Researcher: The target is the bacterial molybdopterin synthase sulfur carrier subunit: MTVKVRFFAVLRERTGVSSTVLTFEGSPSVHEAWQLLQQQYPVLGPFSECVTFAVNREYVNQHHRLHDGDELALIPPVSGGCDREVQ

The starting nanobody, numbered sequentially along its chain, is: QVQLQESGGGVVGPGGSLRLACAFSGRTFSDYIMAWFRQTPGEERDFVAAISPSGGLRSYGDFVEGRFTITRDNAKNTVNLQMNFLKPEDTADYYCAAADARSPIIRYAYWGQGTQVTVSS

The two are predicted to dock like this:
């Protein structure tokens, strides 16, 4: 079973790719997919607090379950940023 | 404290196969995302593969092209990399890495010593 992952805007620029594929068994969550993608693309890590998820063109939260053939879109914030350091 | 020990490296001809193993100890293995990286001297480490804590989700570097398979056995605290159709460009030190999946910031905090894979042409 597979999910196609699409990177938009700054995420596409930082990863250097427009898409990748995850393979899976069972019913993984969007959260689990995000965690694994950060291992493959460490540049994604800073966006964890601000990335928006869509599955098959519908916005979802991180608990959404992925199914075979789904398209997971990773959408960064419009204003460009998760670079804020918390004190 | 987490400890990682790689094994299974060696010398093989082009088109050959090797199976790497990584033994994990010191913490609860099923809390960790596990991965393999590789490195040649003077180069940055390349991502090879990662596997979720349950083993249900996997990713691979583009150069793998379906030739490698990552697996884990949570009962034995091991992660494996089955490498098939090996090419000379796969020659590298292969490292096992672990990241705590419960952490709000996912990073590989633990690394093994590496195991050398050499594909001689």
């Amino acid at each position: 079973m597979t999910v196609k992952v699409r990177f938009f805007a700054v995420l596409r620029e930082r990863t250097g790719v427009s898409s990748t594929v995850l393979t899976f068994e069972g019913s993984p969550s969007v959260h689990e997919a995000w965690q694994l993608l950060q291992q493959q693309y460490p540049v994604l890590g800073p966006f964890s607090e601000c990335v928006t998820f869509a599955v098959n063109r519908e916005y979802v939260n991180q608990h959404h379950r992925l199914h075979d053939g789904d398209e997971l879109a990773l959408i960064p914030p419009v204003s460009g940023g998760c670079d804020r350091e918390v004190q | 404290q987490v400890q990682l020990q790689e094994s299974g490296g060696g010398v093989v001809g082009p088109g050959g196969s090797l199976r790497l193993a990584c033994a994990f100890s010191g913490r609860t293995f099923s809390d960790y995302i596990m991965a393999w990286f590789r490195q040649t001297p003077g180069e940055e480490r390349d991502f090879v593969a990662a596997i979720s804590p349950s083993g249900g989700l996997r990713s691979y570097g583009d150069f793998v092209e379906g030739r490698f398979t990552i697996t884990r056995d949570n009962a034995k605290n091991t992660v494996n990399l089955q490498m098939n159709f090996l090419k000379p460009e796969d020659t590298a030190d292969y490292y096992c890495a672990a990241a705590d999946a419960r952490s709000p910031i996912i990073r590989y905090a633990y690394w093994g010593q590496g195991t050398q894979v050499t594909v001689s042409s």

Modeller: All structures and outcomes here are a model's predictions, plausible but unconfirmed by experiment.

Researcher: What do L57P in CDR2 and Y108W in CDR3 do?

Modeller: The pair scores far below the starting design, and the model cannot place the binder reliably. Originally, binder L57 nestles among target L22, F24, P28, E32, A33 and L36, a largely hydrophobic patch, while binder Y108 hydrogen-bonds to target Q39. Proline shortens the reach and restricts the backbone, and tryptophan lacks tyrosine's hydroxyl. Either could be responsible.

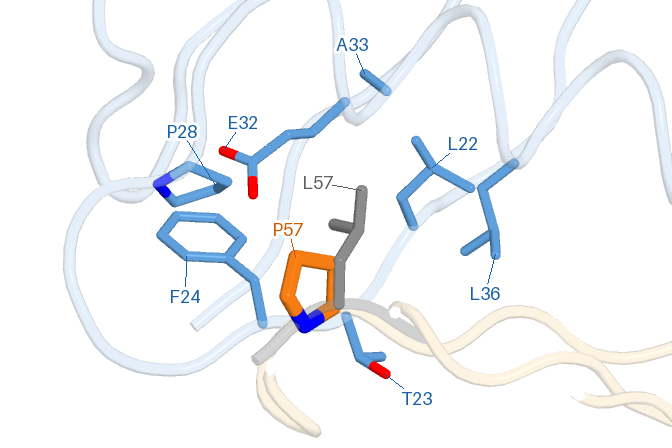
L57P overlaid on the earlier pose near target L22, F24 and L36, with the old side chain gray, the new orange and target residues blue. Throughout, dashed lines are the polar contacts of just the one model drawn; the discussion ignores those that don't recur across predictions.

Researcher: And S52K in CDR2 with A101D in CDR3?

Modeller: That also scores far below the start, with no dependable placement. Binder S52 grazes target L36, and the backbone of binder A101 hydrogen-bonds to target Q35. Larger, charged side chains may fit poorly beside these uncharged helix residues.

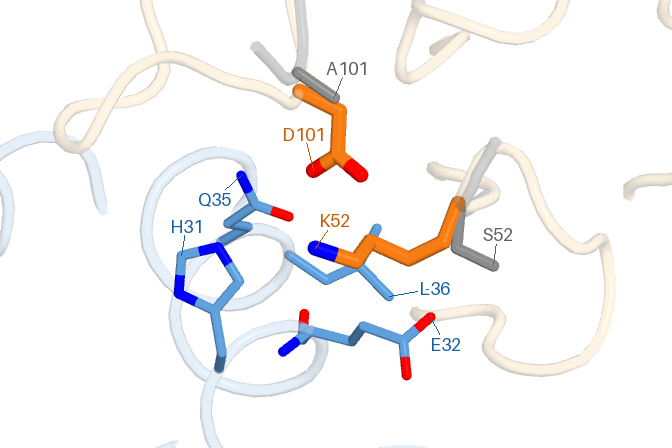
S52K and A101D overlaid on the earlier pose, with target H31, E32, Q35 and L36.

Researcher: What about G55S in CDR2 and A99S in CDR3?

Modeller: Together they score above the start, making this the best design so far. Binder G55 has no lasting contact, whereas S55 rests against target P28 and forms a backbone hydrogen bond with target G26, though binder G56 loses its own with target E25. Binder A99 only brushes target Q39, but S99 hydrogen-bonds to it, as suits a hydroxyl beside an amide. Either serine may contribute.

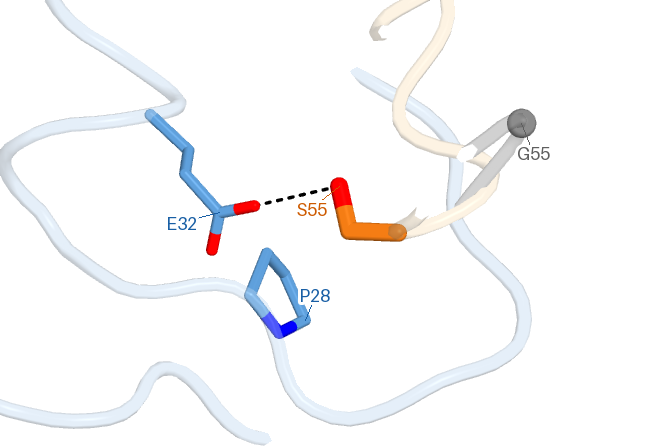
G55S beside target P28 and E32, with the old binder overlaid on the new pose.

Researcher: With both serines kept, how do G56W in CDR2 and R107Y in CDR3 fare?

Modeller: They score far below the best design so far, and the binder's position becomes uncertain. Binder G56 skims target T23, F24 and E25, and binder R107 skims target Q39. Such light contacts explain little, though tryptophan might distort the CDR2 turn.

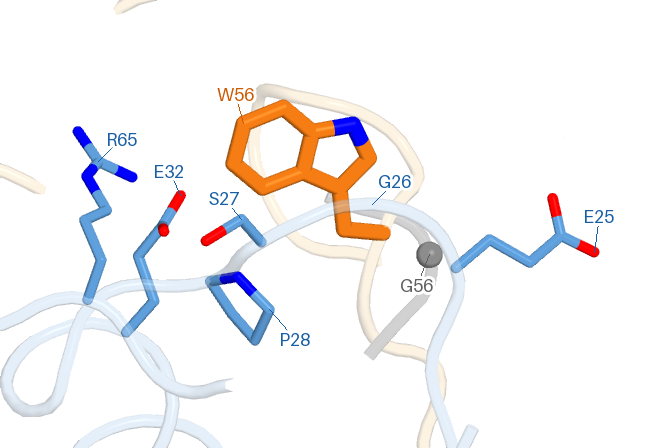
G56W near target E25, G26, S27 and P28.

Researcher: Suppose the only mutation is G56A?

Modeller: Even that scores far below, again without a trustworthy arrangement. Since a mere methyl group is enough, I infer that this turn needs a backbone shape that glycine adopts more easily than other residues.

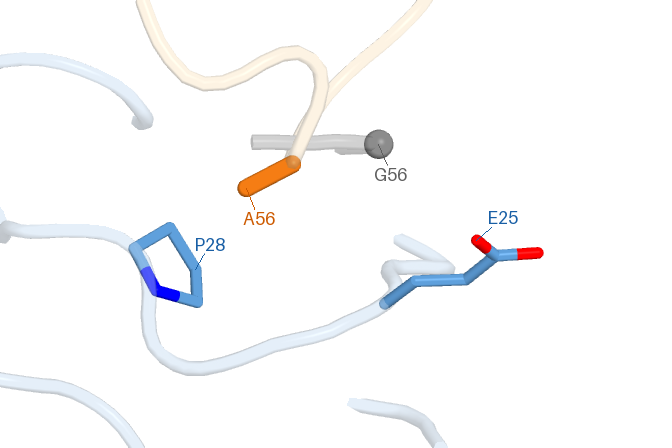
G56A with target E25 and P28.

Researcher: What does P104G do in CDR3?

Modeller: It scores about level with the best design so far, so proline stays. Neither residue holds a steady contact with the target, and the ring's stiffness seems to matter little at this stage.

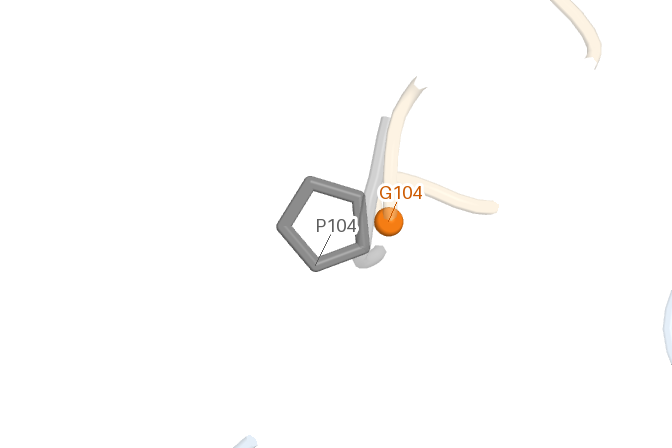
P104G, with no target residue close enough to draw.

Researcher: And its neighbor, with I105D?

Modeller: This one scores above and is carried forward. Neither isoleucine nor aspartate touches the target consistently, but binder I106 trades its snug contact with target Q39 for a backbone hydrogen bond to it. Aspartate may suit an exposed position or shift the loop; the contacts don't settle why it helps.

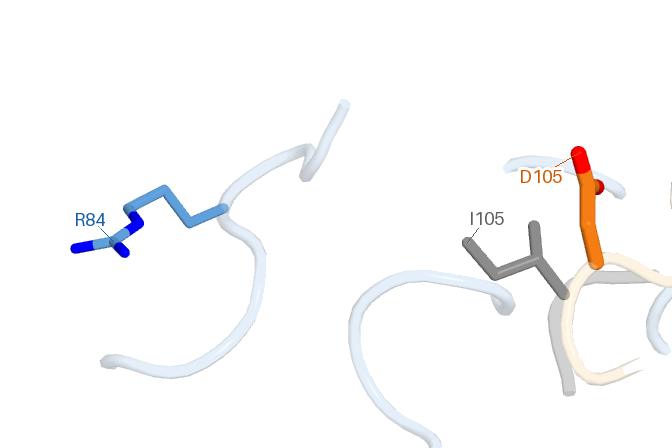
I105D with target R84.

Researcher: What happens on adding A101S and Y108H, both in CDR3?

Modeller: The result scores above again and becomes the best design so far. Binder S101 keeps alanine's backbone hydrogen bond to target Q35, while H108 gives up tyrosine's contact with target Q39. Elsewhere, binder A50, S59 and P104 settle against target Q39, L36 and Q35, respectively, and binder I106 loses its contact with target Q38 and its hydrogen bond to Q39. The gain may come from this reseating along the helix, but neither mutation can be credited alone.

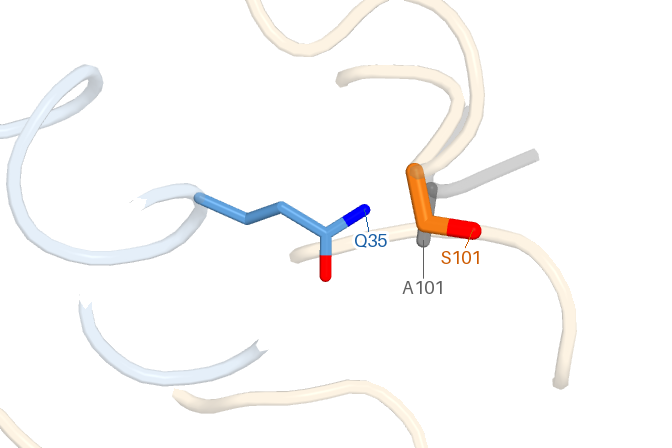
A101S with target Q35.

Researcher: Back in CDR2, how does L57V do?

Modeller: It scores below the best design so far. Valine still reaches target L22, P28 and L36, but no longer F24, E32 or A33. Binder S55 also leaves target P28, although binder G56 regains its backbone bond with target E25. Valine is hydrophobic but probably too short to fill the patch.

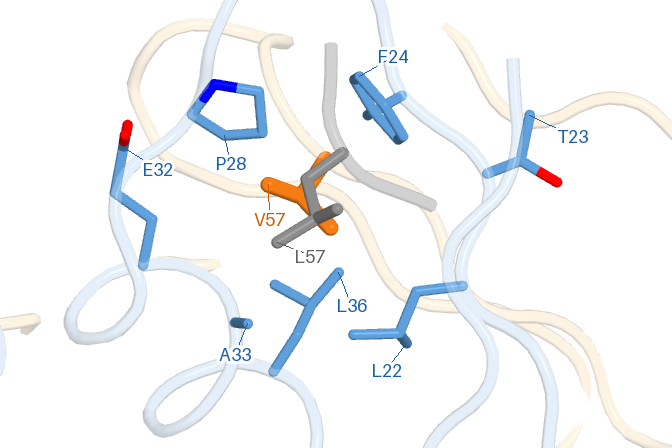
L57V among target L22, F24, P28, E32, A33 and L36.

Researcher: What about L57N with S99R?

Modeller: That scores far below, and no clear binding arrangement emerges. Asparagine would bring a polar amide to the greasy patch that binder L57 covers. Arginine would replace the small hydroxyl bonding to target Q39 with a long, charged chain. Both are plausible causes.

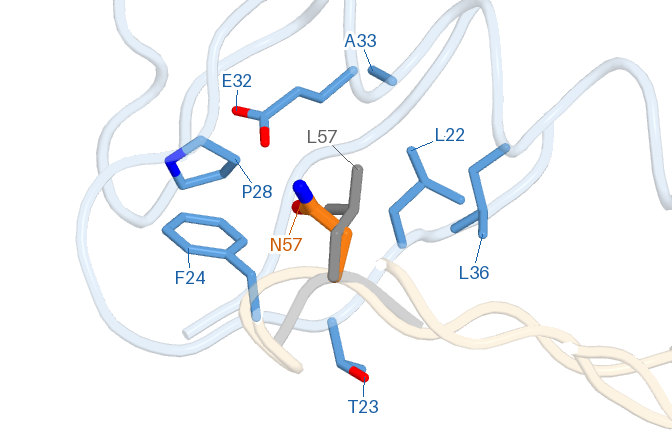
L57N overlaid on the earlier pose, near target L22, F24, P28 and L36.

Researcher: And L57I with its CDR2 neighbor R58L?

Modeller: The combination scores far below, although much of the interface survives. Isoleucine keeps leucine's partners except target E32, and binder L58 retains the backbone hydrogen bond with target T23. As with valine, binder S55 leaves target P28 and the bond between binder G56 and target E25 returns. Branching near the backbone may fit badly at 57, or losing arginine's charge near E25 may hurt, but the contacts don't explain so large a drop.

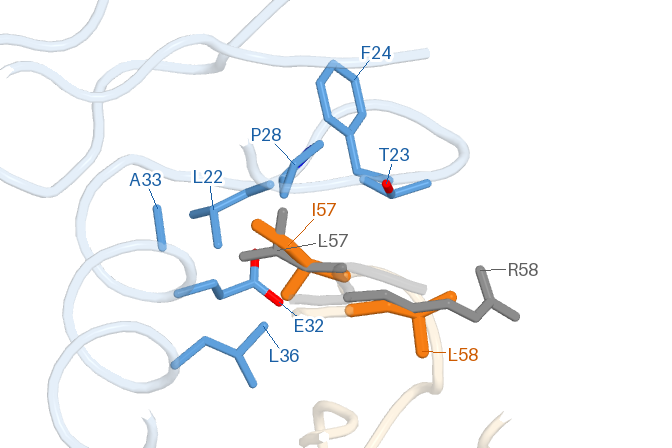
L57I and R58L with target L22, T23, F24, P28 and E32.

Researcher: How do S55L and L57T compare?

Modeller: They score far below the best design so far. Binder L55 lies against target E32 instead of P28, and the smaller, more polar T57 keeps only target F24, P28 and L36. Binder A50 loses target L36, and binder Y60 loses its backbone bond to target Q40. Binder R107 picks up target P46, apparently too little to offset the thinner contact around CDR2.

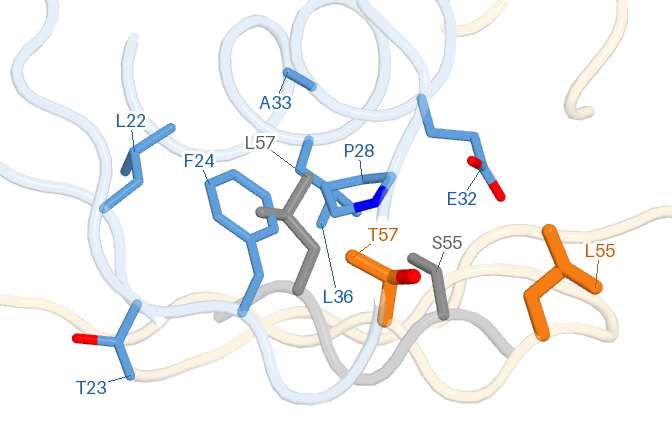
L57T and S55L near target L22, F24, P28, E32 and L36.

Researcher: What is the effect of S52D and R58Q?

Modeller: This pair scores below. Where serine only brushes target L36, binder D52 puts a negative charge near target E32, which probably repels it. Binder Q58 keeps the backbone bond with target T23 and adds another hydrogen bond to it. Binder S54 bonds to target E32, and binder I33 gains contact with target L36 as S59 loses it. Extra hydrogen bonds need not mean a better design.

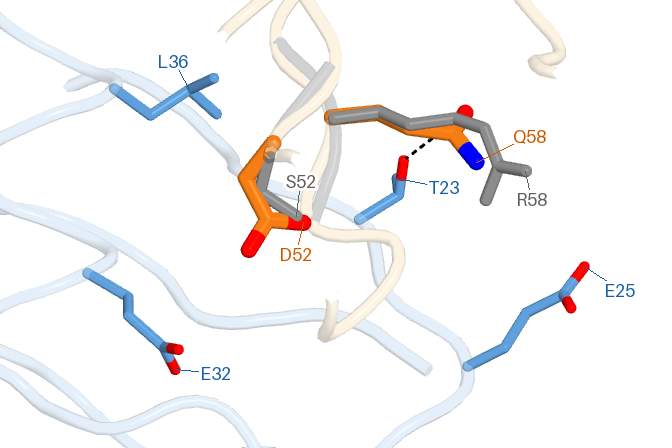
R58Q and S52D with target T23, E25, E32 and L36.

Researcher: And L57P combined with R58D?

Modeller: It scores far below, leaving the model unsure where the binder sits. Proline again removes leucine's reach into the hydrophobic patch and may bend the backbone that pairs binder 58 with target T23. Aspartate could also be repelled by target E25.

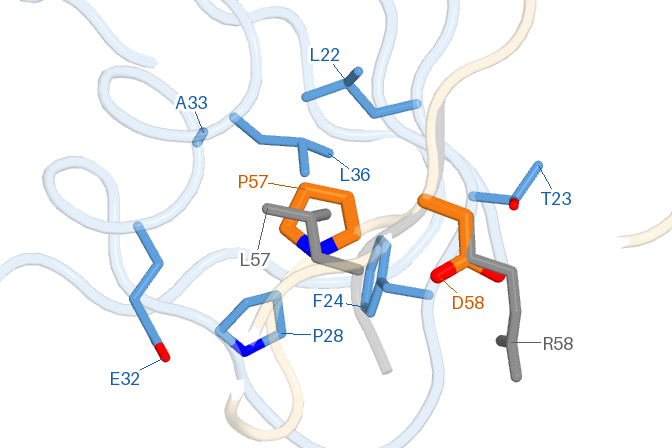
L57P and R58D overlaid on the earlier pose, near target L22, T23, F24 and L36.

Researcher: What do S55I and G56R give?

Modeller: A design that scores far below the best so far. Binder I55 loses serine's contact with target P28. Binder R56 reaches P28 and forms a backbone bond with target E25, unlike the lightly touching glycine, but brings its positive charge close to target R65. Binder S59 also loses target L36. Repulsion may add to the cost of giving up glycine's flexibility.

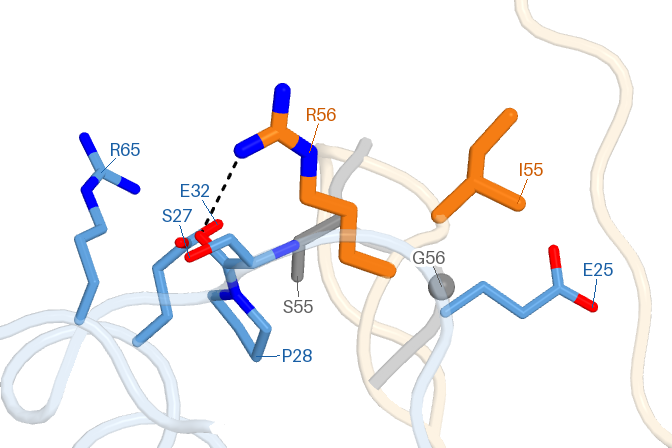
G56R and S55I with target E25, S27, P28, E32 and R65.

Researcher: And S103E with D105I in CDR3?

Modeller: Those score below. Binder E103 just reaches target Q35, where serine has no steady contact. Binder D105 by now grazes target Q38, and isoleucine adds only faint contact with target G45 and S48. Binder I106 moves from target P42 toward Q35 and Q38, while binder P104 loses its contact with Q35 and its backbone bond to target Q39. The loop seems less well seated, consistent with the earlier preference for aspartate, though E103 may share the blame.

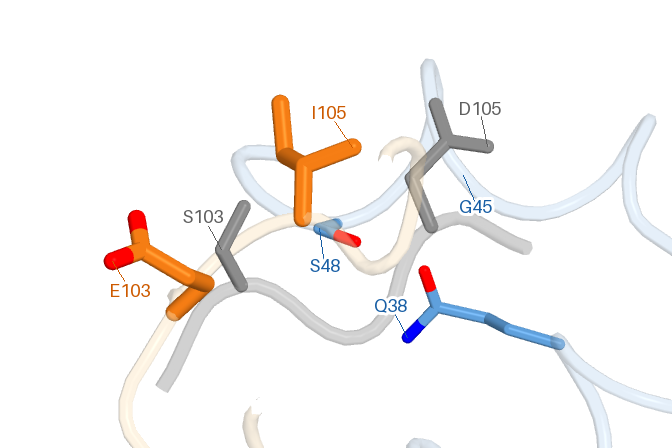
D105I and S103E near target Q38, G45 and S48, with the old binder overlaid on the new pose.

Researcher: Which design is best overall?

Modeller: The one carrying G55S, A99S, A101S, I105D and Y108H. It scores far above the start, with a confidently predicted interface: QVQLQESGGGVVGPGGSLRLACAFSGRTFSDYIMAWFRQTPGEERDFVAAISPSSGLRSYGDFVEGRFTITRDNAKNTVNLQMNFLKPEDTADYYCAASDSRSPDIRHAYWGQGTQVTVSS

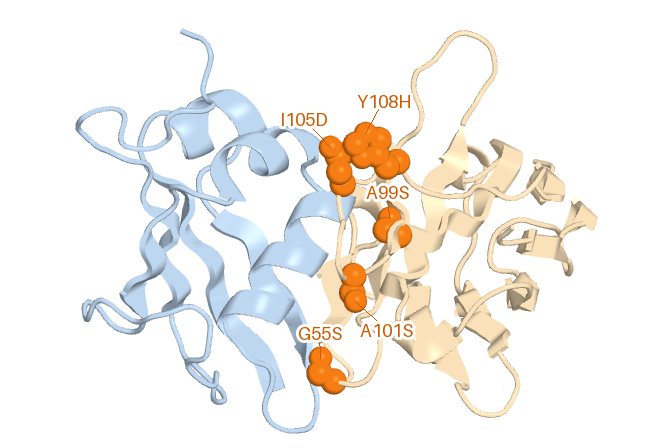
The final complex, with the target pale blue, the binder pale orange and the changed side chains as orange spheres.

Researcher: What does this target want from a binder?

Modeller: The predictions favor leucine at binder 57, covering the patch around target L22, F24, P28, A33 and L36. Beside it, they favor glycine at 56 and arginine at 58, whose backbone pairs with target T23.

Along the target helix, Q35, L36, Q39 and Q40 meet nonpolar surfaces from binder I33, F47, A50, P104 and I106, and hydrogen bonds from binder S59, S99 and the backbones of Y60, S101 and P104. The preferred design has small serines at 55, 99 and 101 and histidine at 108, though these arrive in pairs, while aspartate at 105 helps on its own.

The predictions argue against replacing G56, against shorter, polar or beta-branched residues at 57 and, more tentatively, against bulk at 55 or like charges near target E32 and R65.